# Mutating a nanobody against an ABM domain-containing protein

The target is an ABM domain-containing protein from Actinomycetota.

Target sequence: MDTIGFIAPLLPGKTETDRVAMTSCWRGERKEAYERSRRRLGITREAVFIQPTPNGDVAVVYWEADDVGAALKGMAASDDPFDEWFRDHVREVHGVNLEDGFPPPEQVMDFRAS

Starting nanobody sequence: QVQLQESGGGLVQAGGSLRLTCALSERIDSRYYLGWFRQPPGKEREFVASLFWRDDSTHYTDSVKGRFTISRDNAENTLYLQMNSLKTEDTAVYYCAATRLDRDTIGYNKTYWGQGTQVTVSS

Folding the sequences together gives this model.
């Protein structure tokens, strides 16, 4: 079981776009495609929060996965239509290419009750 | 620090056209996300249009699709907003913005804003 938590700043004007997109995956028309993608990638939990800050909104992302590195590589290289859409979405709202990766955050503690 | 200066605002009748210009003090390259925003009277600033330098992809808020066009001129280091078929609800102060994207500092991008140019659409 791997975990990762990271932040992804939202570009100006893109918060609602991201909220609608994430809701469509969680409870909307993309739910089945999203769940298939995440199961294939071995991602067992994904939580996304939007945190307002004085410098703009920030997405806070948390994963539990079988292998975070493999999941990131698989998501970046996939030709699954949902994964292609997701990479385009990330580019639109965060201004990054998922294929380029990002500096890994350091995990400094991990407590799980029961 | 990137400085931005908007121009081209003014008073125009509904159905008319205006072209806004944004001059940037720093050369635009593939690291930039550029955009136009507007603040209607008594409301919060809202997104209008954006352009990614790297691939020229553009995005528009629904209320302006088909009427507004964002574009750039590399030689003049400028961003444009062509506004056609203007409506009274387009009345706002229009701002250009430039965000320099930095892969190595994924935590925070820095956005630079212009001072704004007034667009008033009369019925």
């Amino acid at each position: 079981m791997d975990t990762i938590g990271f932040i992804a700043p939202l570009l100006p004007g893109k918060t609602e776009t991201d909220r609608v997109a994430m809701t469509s995956c969680w409870r909307g028309e993309r739910k089945e495609a999203y769940e298939r993608s995440r199961r294939r990638l071995g991602i067992t939990r994904e939580a996304v929060f939007i945190q307002p800050t004085p410098n703009g909104d920030v997405a806070v992302v948390y994963w539990e996965a079988d292998d975070v590195g493999a999941a990131l590589k698989g998501m970046a290289a996939s030709d699954d239509p949902f994964d292609e859409w997701f990479r385009d979405h990330v580019r639109e709202v965060h201004g990054v290419n998922l294929e380029d990766g990002f500096p890994p955050p350091e995990q400094v503690m991990d407590f799980r009750a029961s | 620090q990137v400085q931005l200066q908007e121009s081209g605002g003014g008073l125009v009748q509904a159905g008319g056209s205006l072209r806004l210009t944004c001059a940037l003090s720093e050369r635009i390259d593939s690291r930039y996300y550029l955009g136009w925003f507007r603040q209607p009277p008594g409301k919060e600033r809202e997104f209008v249009a954006s352009l990614f330098w790297r691939d020229d992809s553009t995005h528009y808020t629904d209320s302006v699709k088909g009427r507004f066009t964002i574009s750039r001129d590399n030689a003049e280091n400028t961003l444009y907003l062509q506004m056609n078929s203007l409506k009274t609800e387009d009345t706002a102060v229009y701002y250009c913005a430039a965000t320099r994207l930095d892969r190595d500092t994924i935590g925070y991008n820095k956005t630079y804003w212009g001072q704004g140019t007034q667009v008033t659409v009369s019925s």

Every structure and outcome here comes from computational prediction, and none has been confirmed by experiment.

## Step 1: I106L

Q: The starting nanobody is our reference, the design to beat. Its CDR3 residue I106 rests against target F102, with each chain numbered sequentially. What does I106L do?

A: The predicted stability of the complex is essentially unchanged, and the reference stays. Leucine gives up target F102 and only grazes target I7. Since this costs so little, the position may tolerate hydrophobic side chains of different shapes.

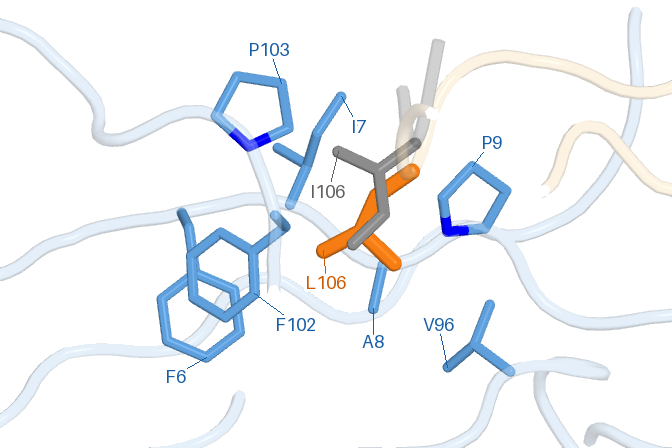
I106L near target I7 and F102, with the old side chain in gray, the new one in orange and target residues in blue. The close-ups each come from a single predicted structure, whose polar contacts are dashed; the description keeps to bonds found in a majority of the models.

## Step 2: F52A/R54H/N109L

Q: In CDR2, F52 lies against target L11, E92 and G95, and R54 forms a salt bridge with target D100. In CDR3, N109 skims target P9, L11 and H94. How does F52A/R54H/N109L fare?

A: It underperforms the reference in silico by a wide margin. No reliable binding pose emerges, so there are no new contacts to read. Removing the aromatic ring at 52 is a plausible cause, but the three mutations cannot be separated.

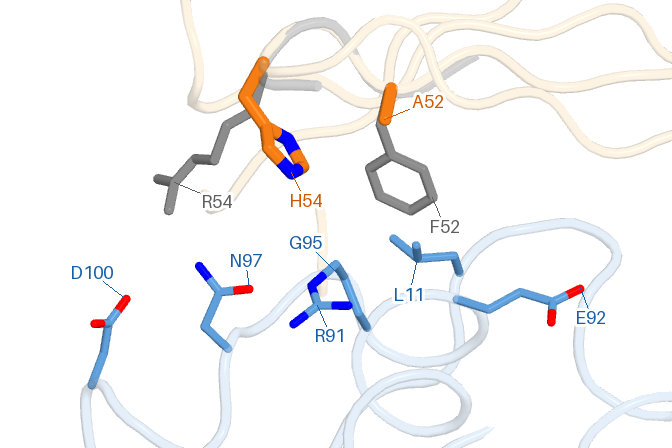
F52A and R54H, overlaid on the earlier pose, near target L11, E92, G95 and D100.

## Step 3: S50Y/R103D/I106S

Q: S50 in CDR2 brushes target K14, while R103 and I106 in CDR3 contact target D100 and F102, respectively. What follows from S50Y/R103D/I106S?

A: The combination is predicted to destabilize the complex severely, and the nanobody cannot be placed with confidence. An aspartate near target D100 could be repelled, and serine offers little to a phenyl ring, though neither explanation is tested alone.

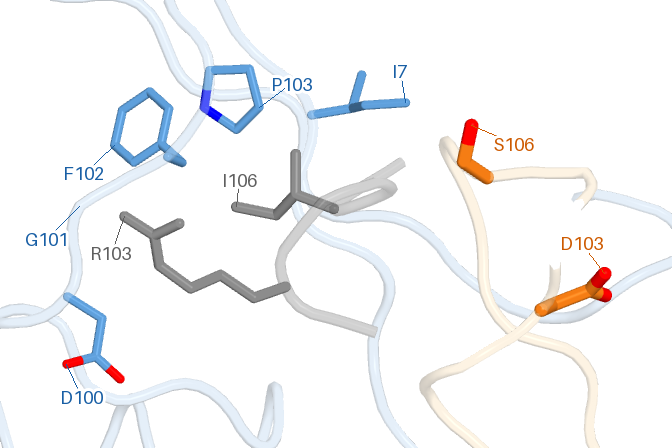
I106S and R103D, overlaid on the earlier pose, near target D100 and F102.

## Step 4: Y33W

Q: Y33 in CDR1 touches target L11, P12 and K14 and hydrogen-bonds to the backbone of P12. What happens when Y33W enlarges the ring?

A: The variant outperforms the start in silico and becomes the reference. W33 keeps target L11 and P12 but loses K14 and the hydrogen bond, and binder F52 comes off target L11. The contact list alone does not explain the gain; perhaps the broad indole covers this nonpolar loop segment better than tyrosine does.

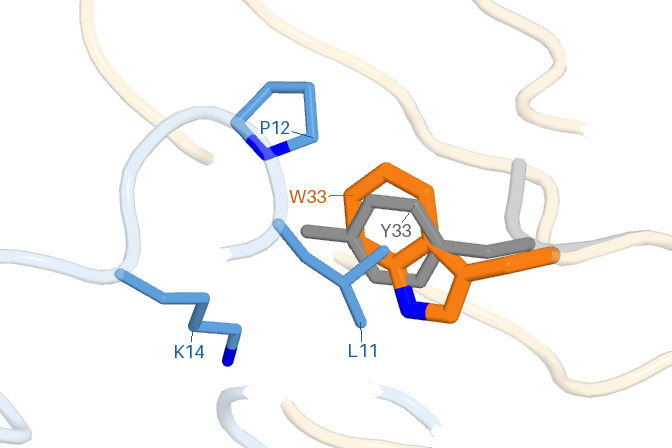
Y33W beside target L11, P12 and K14.

## Step 5: R54N/H59Y/G107V

Q: In CDR2, R54 pairs with target D100 and H59 leans on target E92. G107 in CDR3 just reaches target I7 and P9. With W33 in place, what does R54N/H59Y/G107V bring?

A: It brings a large predicted destabilization, with no dependable pose. Tyrosine may be too bulky at 59, or valine may restrict a backbone that needs glycine's freedom, but the cause remains unresolved.

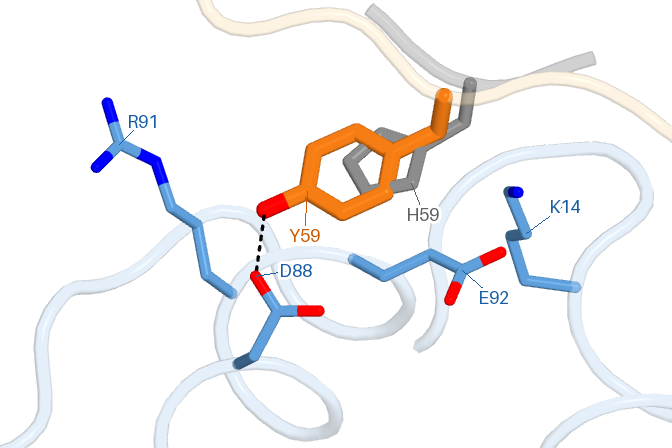
H59Y near target K14, R91 and E92.

## Step 6: W33Y/R54S/I106G

Q: Binder W33 covers target L11 and P12, binder R54 bridges to target D100, and binder I106 now meets target F102 and P103. How does W33Y/R54S/I106G, which alters all three CDRs, compare?

A: This variant underperforms in silico, so W33 stays. The restored tyrosine holds only target L11, S54 grazes target R91, and G106 has no lasting contact. Binder T99, L101 and R103 lose their packing against target L11, G95 and D100, respectively, although R103 gains a hydrogen bond to the backbone of target H94. Step 4 suggests that reverting W33 contributes; the share of the other mutations is unknown.

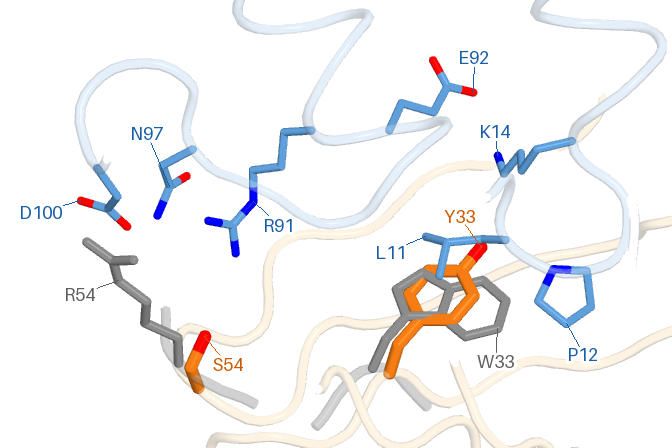
W33Y and R54S with target L11, P12, R91 and D100.

## Step 7: F52M

Q: In the reference, F52 of CDR2 sits against target R91 and G95. F52M exchanges its ring for a flexible nonpolar chain. What is the effect?

A: The mutation is predicted to destabilize the complex. M52 retains target G95 but loses R91. A flat, rigid ring probably lies along the arginine side chain better than methionine can, so hydrophobicity alone seems insufficient here.

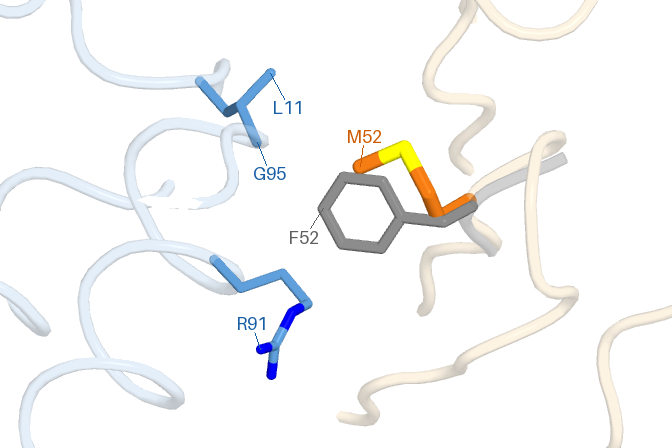
F52M beside target L11, R91 and G95.

## Step 8: I106F

Q: I106 in CDR3 contacts target F102 and P103. What does I106F change by putting an aromatic ring there?

A: In silico it is roughly a tie, and the reference keeps isoleucine. F106 still meets target F102 and trades P103 for I7. One nonpolar contact appears to replace another, consistent with the tolerance seen for leucine.

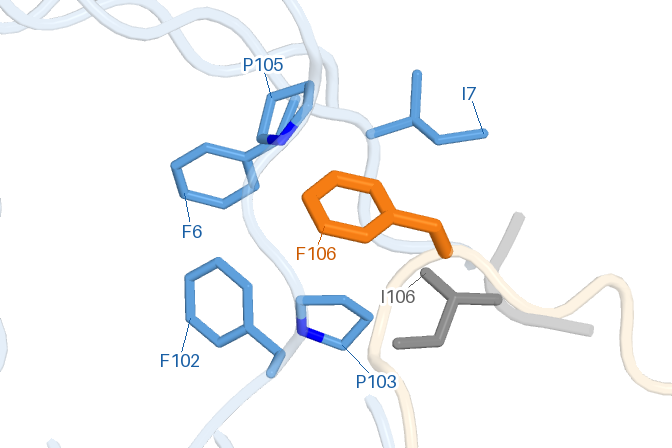
I106F among target F6, I7, F102 and P103.

## Step 9: F52H

Q: Return to binder F52, which rests on target R91 and G95. F52H keeps a flat ring but makes it smaller and polar. How does that fare?

A: Histidine heavily underperforms phenylalanine in silico and leaves no trustworthy pose. Taken with the methionine result, this suggests that the site needs both the shape and the nonpolar face of a phenyl ring.

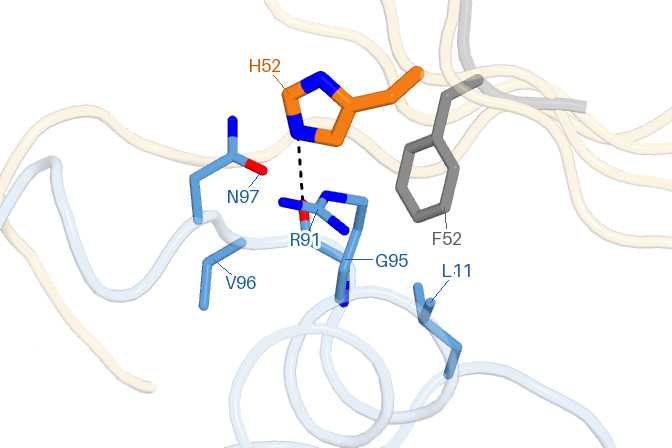
F52H near target L11, R91 and G95.

## Step 10: L101R/Y108R/T111S

Q: In CDR3, L101, Y108 and T111 touch target G95, N55 and P12, respectively. What comes of L101R/Y108R/T111S?

A: A strong destabilization is predicted, and the binding arrangement becomes uncertain. The arginines bring charge to positions whose target partners are uncharged, which could make them costly to bury. A contribution from T111S cannot be excluded.

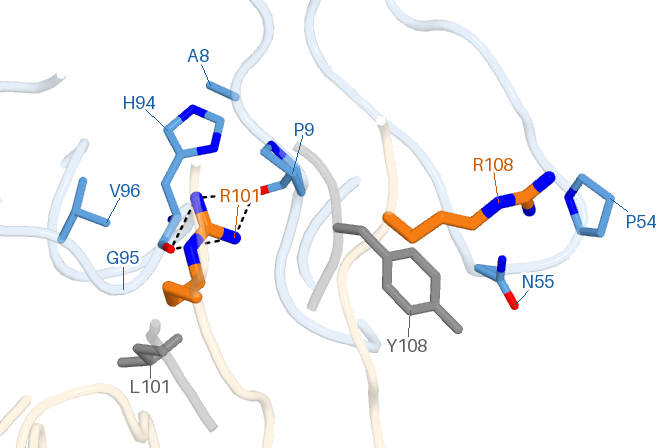
L101R and Y108R near target P9, N55 and G95.

## Step 11: T105P/I106F/G107R

Q: Also in CDR3, T105 has no persistent contact, I106 lies on target F102 and P103, and G107 skims target I7 and P9. What happens when T105P/I106F/G107R rewrites this stretch?

A: The set is predicted to stabilize the complex, and all three mutations join W33 in the reference. Binder P105 meets target V96 and F102, F106 meets target F6 and F102, and R107 only brushes target P9. Binder Y108 gains packing with target P9 and V58 and a hydrogen bond to T53, while binder T99 and R103 let go of target L11 and D100.

Proline may stiffen the loop in a shape that presents its aromatic residues well. I106F alone is neutral in step 8, so the gain seems to need at least one of its neighbors.

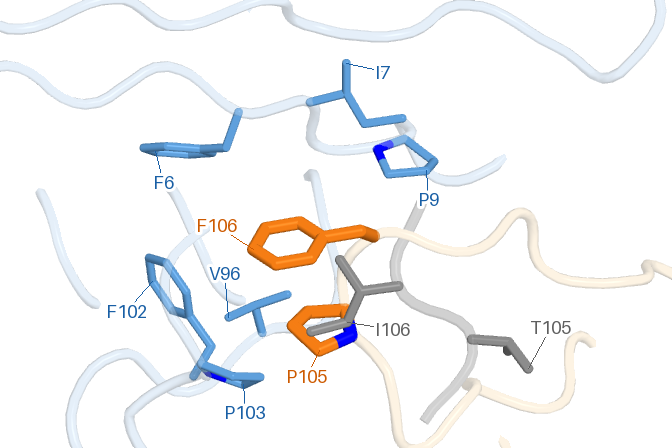
I106F and T105P against target F6, V96 and F102.

## Step 12: D55N/S57T/F106L

Q: In CDR2, D55 forms a salt bridge with target R91, and S57 hydrogen-bonds to the same arginine. F106 in CDR3 rests on target F6 and F102. How does D55N/S57T/F106L compare?

A: It underperforms badly in silico, with no well-defined pose. Neutralizing D55 may weaken the hold on target R91, but the added methyl at 57 or the lost ring at 106 could also matter. Conservative substitutions need not add up to a small effect.

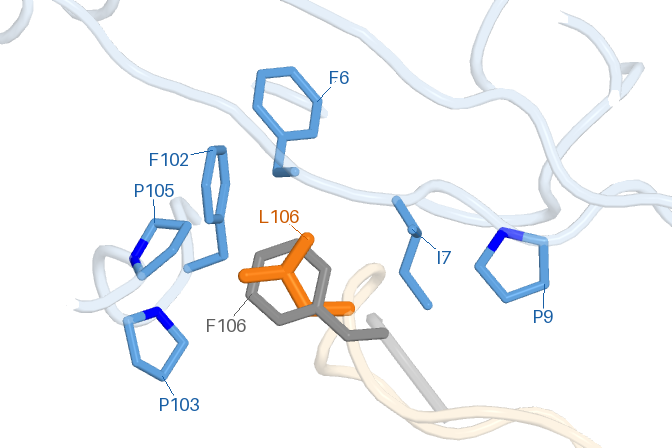
F106L near target F6, I7 and F102.

## Step 13: R54S

Q: In the current reference, R54 of CDR2 no longer makes its salt bridge and only grazes target N97 and D100. What does R54S do by itself?

A: Serine outperforms arginine in silico and is carried into the reference. S54 hydrogen-bonds to target R91, joining binder D55 and S57. A small neutral side chain probably suits the neighborhood of that arginine better than another positive charge. The same mutation belongs to the losing set in step 6, so a group's result on one background need not hold for each member on another.

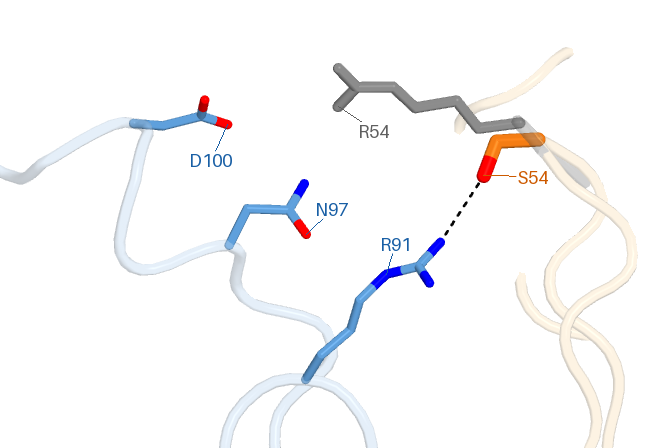
R54S with target R91, N97 and D100.

## Step 14: S57D/H59Y/T99W

Q: In CDR2, S57 hydrogen-bonds to target R91 and H59 contacts target E92. T99 in CDR3 lightly touches target L11 and P12. What is the result of S57D/H59Y/T99W?

A: These mutations are predicted to destabilize the complex greatly, and no credible pose remains. Aspartate might seem a natural partner for target R91, but target E92 is also close, and the larger rings could crowd the interface. H59Y also appears in step 5, which raises suspicion without isolating it.

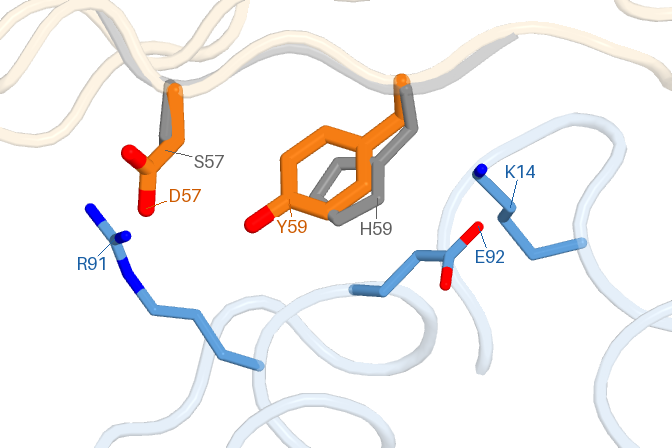
H59Y and S57D, overlaid on the earlier pose, near target K14, R91 and E92.

## Step 15: F106G

Q: Binder F106 lies against target F6 and F102. What happens when F106G removes this CDR3 side chain?

A: The variant falls far short of the reference in silico. G106 only skims target I7 and P9. The losses spread: binder P105 leaves target V96, and binder Y108 loses target P9 and its hydrogen bond to T53. The ring likely anchors the surrounding loop as well as making its own contacts.

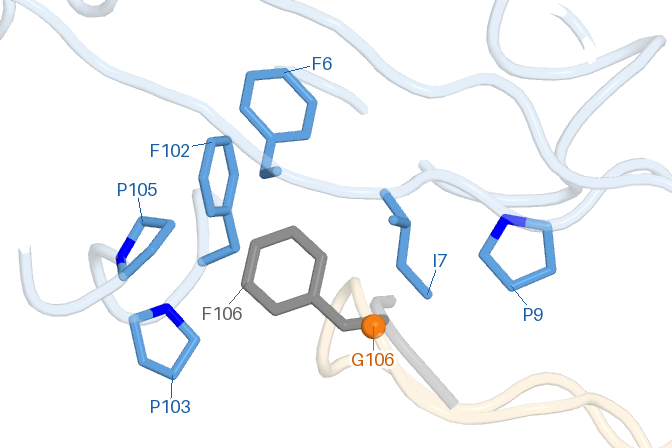
F106G near target F6, I7, P9 and F102.

## Step 16: F106E

Q: F106E instead places a long, charged side chain where the binder's ring meets target F6 and F102. How does it fare?

A: Glutamate is predicted to destabilize the complex sharply. The nanobody shifts position, and E106 finds no stable partner. Binder P105 loses target V96, while Y108 loses target N55 and the hydrogen bond to T53. A carboxylate presumably prefers water to this aromatic patch.

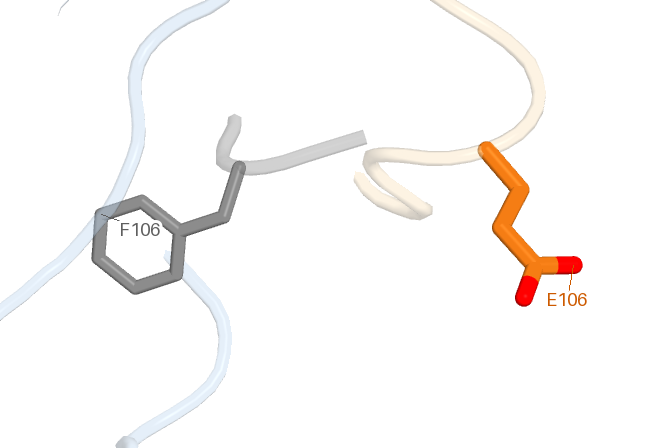
F106E, with the earlier binder overlaid on the new pose.

## Step 17: S50P/H59Q/T99S

Q: In CDR2, S50 just reaches target K14 and H59 rests on target E92. T99 in CDR3 brushes target L11 and P12. What does S50P/H59Q/T99S do?

A: In silico it underperforms by a large margin, and its placement is unreliable. Proline could distort the strand leading into the CDR2 loop, and glutamine may not replace histidine's packing, but no single mutation can be blamed.

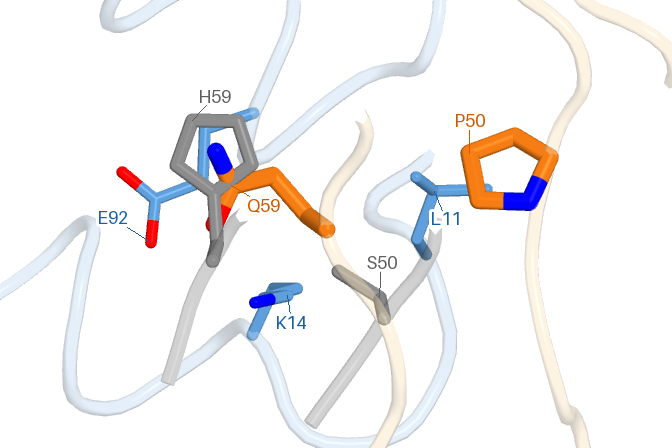
H59Q and S50P near target L11, K14 and E92.

## Step 18: F52Y

Q: F52Y adds a hydroxyl to the CDR2 ring that contacts target R91 and G95. What difference does that make?

A: The predicted destabilization is large. Y52 keeps both contacts and adds a hydrogen bond to the backbone of target R91, but binder S54 loses its own bond to that residue. The hydroxyl may disturb the polar arrangement around the arginine, although this exchange hardly explains the size of the effect.

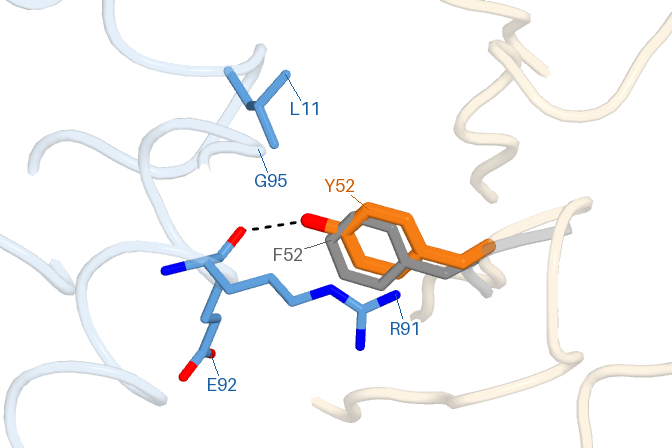
F52Y beside target R91, E92 and G95.

## Step 19: T111K

Q: T111 in CDR3 sits against target P12. What follows when T111K makes it longer and positively charged?

A: Lysine drastically underperforms threonine in silico, and no convincing pose is found. Binder W33, F37 and W113 also surround target P12, so there is probably little room for a long side chain and little to offset its charge.

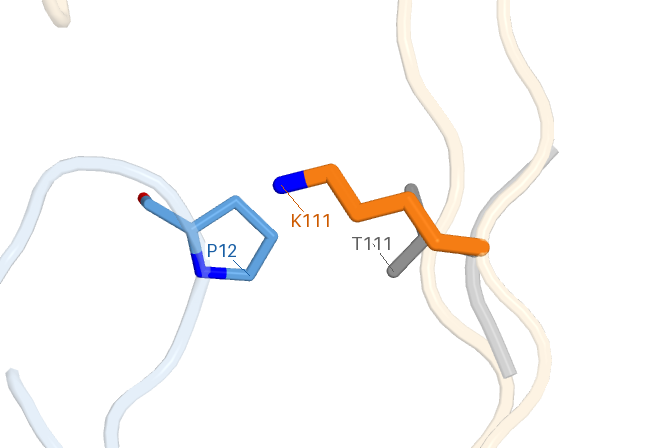
T111K, overlaid on the earlier pose, beside target P12.

## Y33W/R54S/T105P/I106F/G107R and what the target wants

The best design is the reference from step 13. It far outperforms the start in silico, and its interface is predicted with confidence.

Final sequence: QVQLQESGGGLVQAGGSLRLTCALSERIDSRYWLGWFRQPPGKEREFVASLFWSDDSTHYTDSVKGRFTISRDNAENTLYLQMNSLKTEDTAVYYCAATRLDRDPFRYNKTYWGQGTQVTVSS

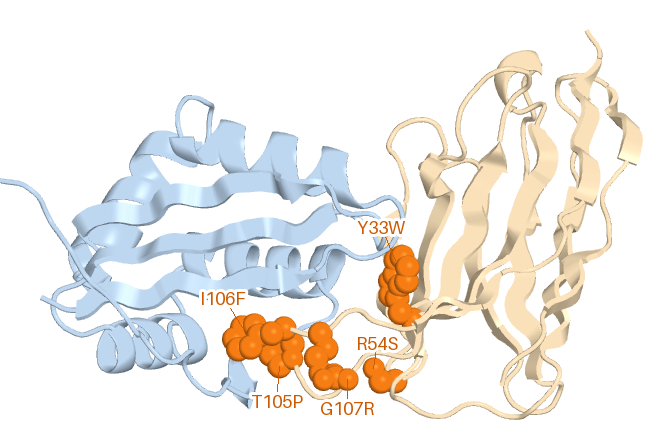
The final complex, with the target in pale blue, the binder in pale orange and side chains that differ from the start as orange spheres.

Around the target loop from L11 to K14, the predictions favor aromatic cover. Binder W33 is preferred to tyrosine, supported by framework residues F37, F47 and W113 and the compact T111.

At target R91 and G95, they favor phenylalanine at binder position 52 over methionine, histidine or tyrosine. Short polar side chains, binder S54, D55 and S57, engage the arginine, while binder H59 and L101 rest on target E92 and G95.

At target F6, V96 and F102, they favor a hydrophobic CDR3 surface, here P105 and F106, introduced together with R107. Binder Y108 extends the interface to target P9, T53, N55 and V58.

The predictions argue against glycine or glutamate at binder position 106, lysine at 111 and a polar ring at 52. Most sets that alter several contact residues at once also fare poorly, and a new hydrogen bond is worth judging alongside whatever it displaces.